The nanobody covers a largely helical surface of a DUF465 domain-containing protein from Hyphomicrobiales, where alanine, leucine and isoleucine side chains lie between acidic and basic patches. All structures and binding effects described here are computed and would need testing in the laboratory.

Target sequence: MRGAGWIKGLREAEARELRSDIDRLEIDLIAAANSRGQSTLHDVANTLRCKKARLERLEEFLGSMTSKGRPATSATPPHEGRR

Starting nanobody: QVQLVESGGGLVQAGGSLRLSCAASGRQKWTSASGWYRQAPGKQRELVAAIGSRTHAYYGDFVKGRFTISRGNAKNTVYLQMNSLSVEDTAVYYCAALYWRGTLFRLPLGEFDLYWGQGTQVTVSS

Structure prediction before any mutation:
Amino acid sequence: MRGAGWIKGLREAEARELRSDIDRLEIDLIAAANSRGQSTLHDVANTLRCKKARLERLEEFLGSMTSKGRPATSATPPHEGRR
Amino acid sequence: QVQLVESGGGLVQAGGSLRLSCAASGRQKWTSASGWYRQAPGKQRELVAAIGSRTHAYYGDFVKGRFTISRGNAKNTVYLQMNSLSVEDTAVYYCAALYWRGTLFRLPLGEFDLYWGQGTQVTVSS
């Protein structure tokens, strides 16, 4: 029987991976600043937007857990494949 | 709306070191990612180093471990430590910074701005 601490650890690991991914993609944008191929920049920027949005939600979730160890999300996560 | 100001360039003997600084002026508090480009006369501008919003860094192949990019404590300043300089490093060095505006799930690109500094001359004499 796992408590909220195990879930928190999992989400913290996910947040660390997202921060690393964001760094790499931001470096890719800087590296491509003088490139002629601008379609690649659109794909990278879209991926960055999605990852930053996910990270923001994770940080809100983790922040709410420090108050009482309860997630801010519903008791049933909105995962399509989980039910 | 953001200006990047480079400093720390100058004349140095081969084998010497320089530390370049890039500071954001204006009302911006920090950058999302920053990098250094250089351009020698008649050459294309080339990426020297880049650093992400945390600590991951990239270096051009020609750097060969001689340069280090880093971010200051206030996160609005980026440094390039250049060691073991050679004549081939002579160029104008430009700071670039990516500013991400932090928009939730919206599709259009344009969620970031890329800014350039005016450049600082680095001259390596033999």

Numbering is sequential along each chain, and every replacement is in the binder. At the start, the binder's CDR2 loop sits over target D23, E26 and I27, its framework meets target I30, A31 and A33, and CDR3 reaches across to target A45, L48 and R49.

## Mutant 1

What follows from W to F at position 100, R to N at 106 and L to P at 107, all in CDR3?

The combination is predicted to be tolerated, and the starting design remains the incumbent, the best so far. Binder F100 keeps target L48 and K52 but trades R49 for A45. Removing binder R106 ends both packing and likely repulsion with target R49, effects that may cancel.

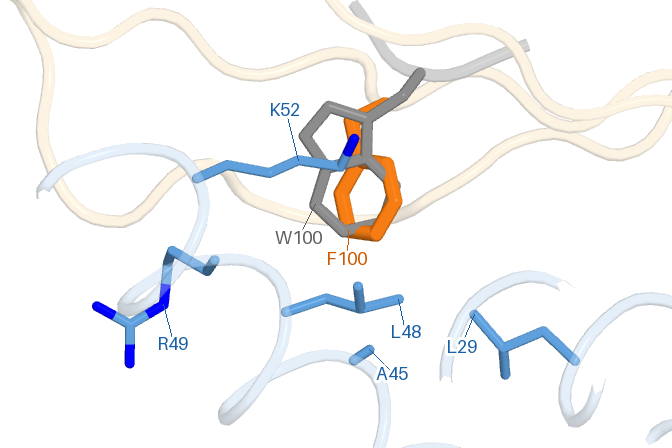
W to F at position 100, with the old side chain gray, the new one orange, and target residues including A45, L48, R49 and K52 blue. The close-ups each come from a single predicted structure, whose polar contacts are dashed; some don't hold up in repeat predictions, and the text doesn't count them.

## Mutant 2

How does CDR3 take T to L at position 103, L to G at 107 and L to T at 109?

These replacements are predicted to be tolerated, leaving the incumbent in place. Only binder L109 had a steady partner, target H42. The mutant cannot be placed reliably on the target, so contacts cannot explain the result.

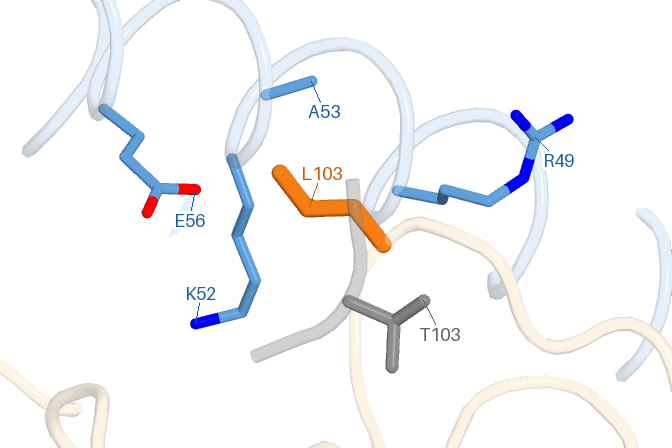
T to L at position 103, shown with target R49, K52, A53 and E56.

## Mutant 3

What does G to S at position 52 do in CDR2?

It is predicted to be highly advantageous, and this mutant becomes the incumbent. Glycine only grazes the helix, whereas serine hydrogen-bonds to target D23 and rests against D23 and E26. Binder R54 also trades its other D23 contacts for a salt bridge. A small hydrogen-bond donor appears to suit this acidic patch.

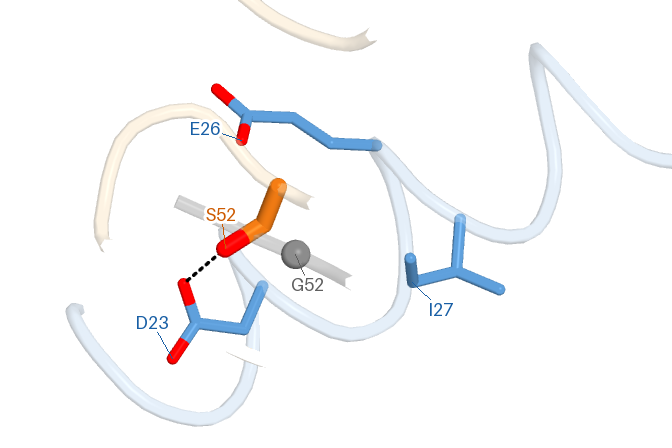
G to S at position 52, beside target D23, E26 and I27.

## Mutant 4

What about S to K at position 52 with S to N at 53?

The pair is predicted to be severely damaging and is dropped. In the incumbent, these serines hydrogen-bond to target D23 and E26. The mutant has no dependable pose, but lysine may be too long here despite its complementary charge.

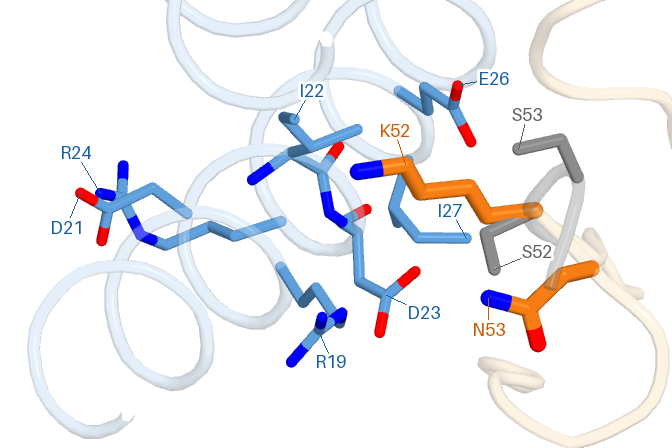
S to K at position 52 and S to N at 53, laid onto the earlier pose near target D23, E26 and I27.

## Mutant 5

How do S to V at position 32 in CDR1 and G to P at 110 in CDR3 fare?

Together they are predicted to be advantageous, and both are carried forward. Binder V32 settles against target E26, which serine only brushed, while P110 gains target H42. Binder S53 adds a hydrogen bond to target K52. Closer packing or a stiffer loop could help, though neither replacement is tested alone.

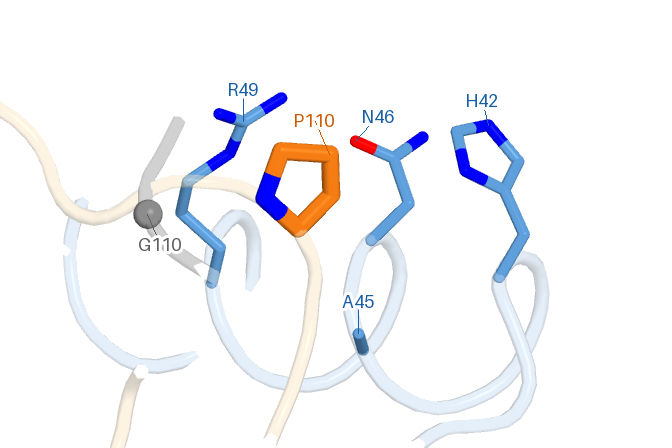
G to P at position 110 near target H42, A45 and R49, with the old binder laid onto the new pose.

## Mutant 6

What is the effect of Y to E at position 58 in CDR2?

Glutamate is predicted to be tolerated, and the incumbent stands. Both side chains lie against target I27, suggesting that this contact does not require an aromatic ring.

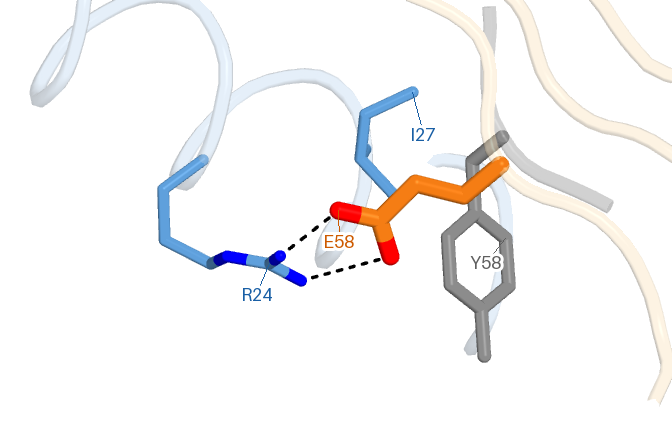
Y to E at position 58, beside target R24 and I27.

## Mutant 7

What happens with W to F at position 100 alone?

This is predicted to be damaging, so tryptophan stays. It covers target A45, L48 and R49, while phenylalanine finds no lasting contact, and binder P108 and P110 lose contacts too. The larger ring may brace CDR3. Mutant 1 accommodates the same replacement, so its cost seems to depend on the surrounding sequence.

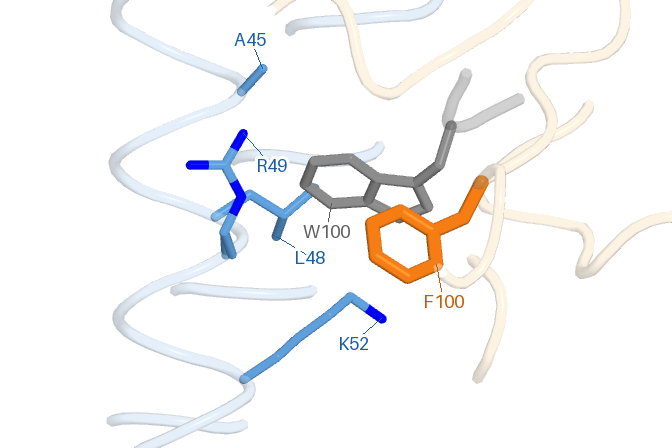
W to F at position 100, with target A45, L48, R49 and K52.

## Mutant 8

What comes of W to T at position 30, F to S at 105 and L to A at 114?

The set is predicted to be tolerated but is not adopted. Binder positions 30 in CDR1 and 105 in CDR3 have no steady partner before or after. Alanine at 114 gives up leucine's contact with target A33, apparently at little cost.

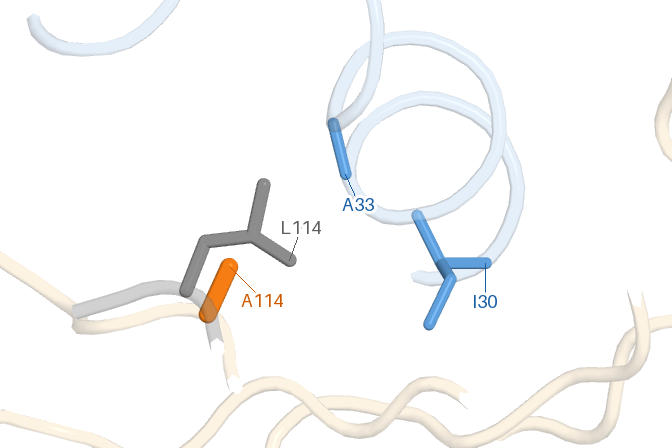
L to A at position 114, near target I30 and A33.

## Mutant 9

Where do H to K at position 56, F to L at 112 and L to D at 114 lead?

They are predicted to be advantageous as a group, giving a new incumbent. In CDR2, K56 keeps target D23 and adds I27. In CDR3, L112 keeps target A45 and exchanges L29 and L48 for L41, while D114 leaves target A33 for a salt bridge with R36. That charge pairing plausibly helps, but its share cannot be separated.

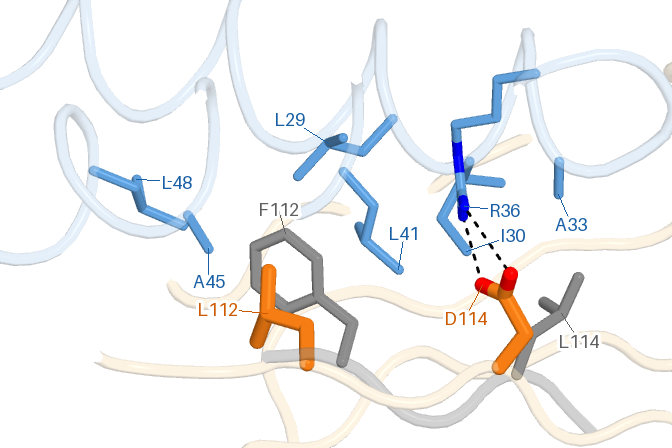
F to L at position 112 and L to D at 114, among target L29, A33, R36, L41 and A45.

## Mutant 10

How does the binder respond to A to N at position 33, F to W at 105 and D to Y at 114?

The combination is predicted to be damaging, and the incumbent holds. In CDR1, N33 adds a hydrogen bond to the backbone of target E26. Binder W105 reaches target P78, and Y114 spreads over target L29, I30, A33 and L41. These gains may fail to offset losing the R36 salt bridge and the contacts of binder A50 with target I30 and binder K56 with target I27.

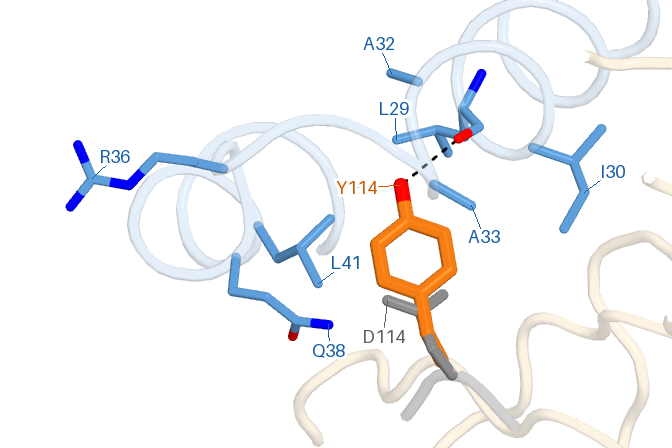
D to Y at position 114, with target L29, I30, A33, R36 and L41.

## Mutant 11

What results from S to D at position 53, Y to F at 58 and L to H at 98?

This set is predicted to be severely damaging and is discarded. Without a trustworthy pose, any explanation is tentative. Aspartate would put negative charge where binder S53 hydrogen-bonds to target E26, and histidine would bring polarity where L98, in CDR3, meets target L29 and L41.

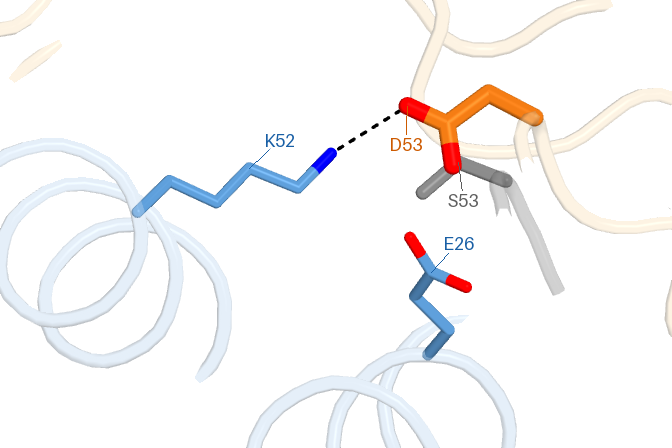
S to D at position 53, beside target E26 and K52.

## Mutant 12

What if W to F at position 100 accompanies D to A at 114?

The two are predicted to be damaging together, and neither is kept. Binder F100 still touches target L48 and R49, swapping A45 for K52, while A114 cannot pair with target R36. Either the smaller ring or the missing charge could be responsible.

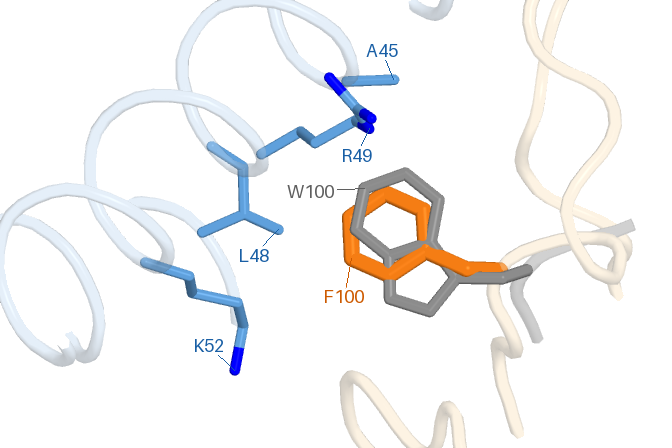
W to F at position 100, shown against target A45, L48, R49 and K52.

## Mutant 13

How does P to Q at position 110 compare?

Glutamine is predicted to be tolerated, and the incumbent keeps proline. Binder P110 now leans on target R49, whereas glutamine only skims A45. Proline's packing and rigidity therefore seem dispensable in this background.

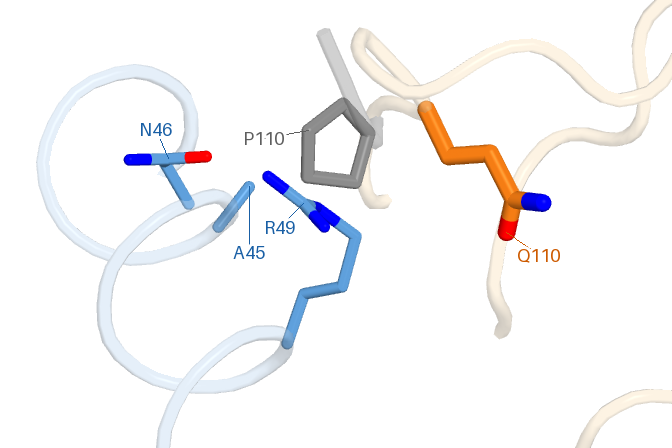
P to Q at position 110, near target A45, N46 and R49.

## Mutant 14

What do W to Y at position 100, P to T at 110 and L to T at 112 produce?

Their joint effect is predicted to be strongly damaging, so the incumbent is unchanged. Binder Y100 retains only target R49, neither threonine holds a contact, and the nanobody shifts, losing its salt bridge to target R36. More polar side chains probably suit the nonpolar surface at target L41, A45 and L48 poorly.

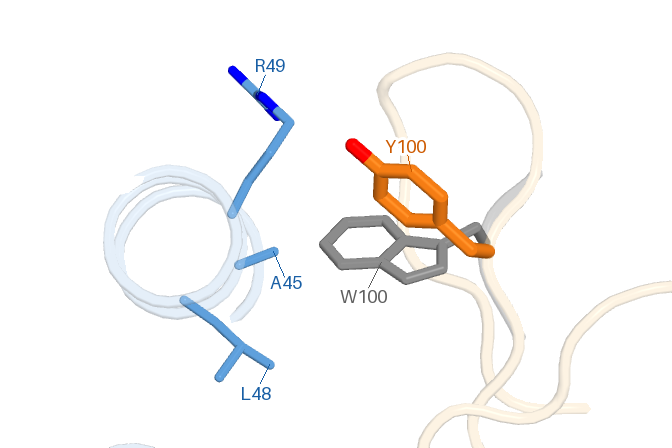
W to Y at position 100, with target A45, L48 and R49.

## Mutant 15

How does CDR2 take S to R at position 52, S to I at 53 and R to E at 54?

These replacements are predicted to be severely damaging and are rejected. No reliable pose emerges, so the reasoning rests on the old contacts. Bulky residues displace the serines bonded to target D23, E26 and K52, and glutamate could turn the D23 salt bridge into repulsion.

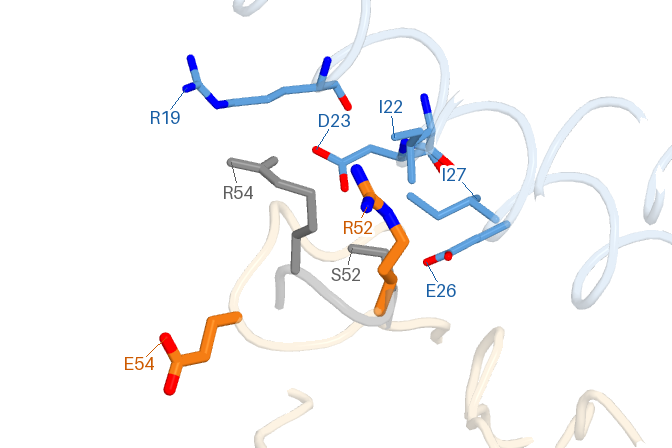
R to E at position 54 and S to R at 52, laid onto the earlier pose near target R19, D23 and E26.

## Mutant 16

What follows from V to D at position 32, P to E at 110 and L to I at 112?

The set is predicted to be highly damaging, and the incumbent stays. The nanobody moves: D32 loses valine's contact with target E26, while E110 and I112 leave the patch around target A45 and merely graze Q38 and A33, respectively. Repulsion between binder D32 and target E26 may contribute.

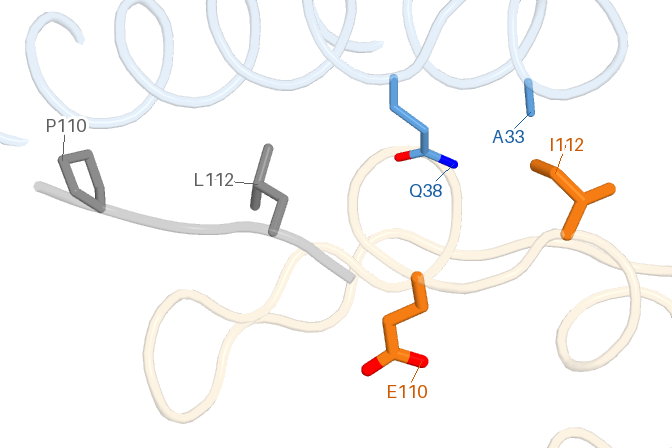
L to I at position 112 and P to E at 110 near target A33 and Q38, with the old binder laid onto the new pose.

## What the predictions favor

The best design is mutant 9, which also inherits the replacements of mutants 3 and 5. Together these are predicted to be highly advantageous over the start, with moderate confidence in the modelled interface.

Final nanobody: QVQLVESGGGLVQAGGSLRLSCAASGRQKWTVASGWYRQAPGKQRELVAAISSRTKAYYGDFVKGRFTISRGNAKNTVYLQMNSLSVEDTAVYYCAALYWRGTLFRLPLPELDDYWGQGTQVTVSS

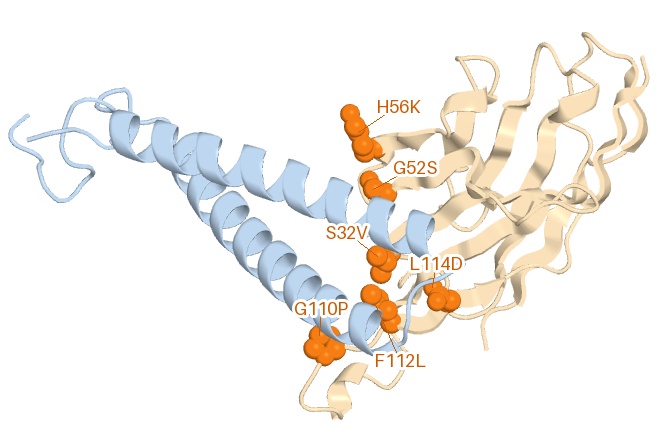
The whole final complex, with the target pale blue, the binder pale orange and side chains that differ from the start as orange spheres.

At target D23 and E26, the predictions favor small hydrogen-bond donors at binder positions 52 and 53, with positive side chains nearby at 54 and 56. Serine at 52 has the clearest support, since its gain comes from a single replacement. Binder Y37, never varied, hydrogen-bonds to the target backbone around I30.

Across target L29, L41, A45 and L48, they favor nonpolar cover from binder W100 and, less certainly, leucines at 98 and 112. Valine at binder position 32 and aspartate at 114, facing target R36, are supported only in combination. Binder positions 58 and 110 allow some latitude.

The combined replacements argue against bulk at binder positions 52 and 53, negative charge at 32, 53 or 54, and polar residues at 98, 100 or 112. Added contacts alone do not ensure better predicted binding, especially when they displace a complementary charge pair.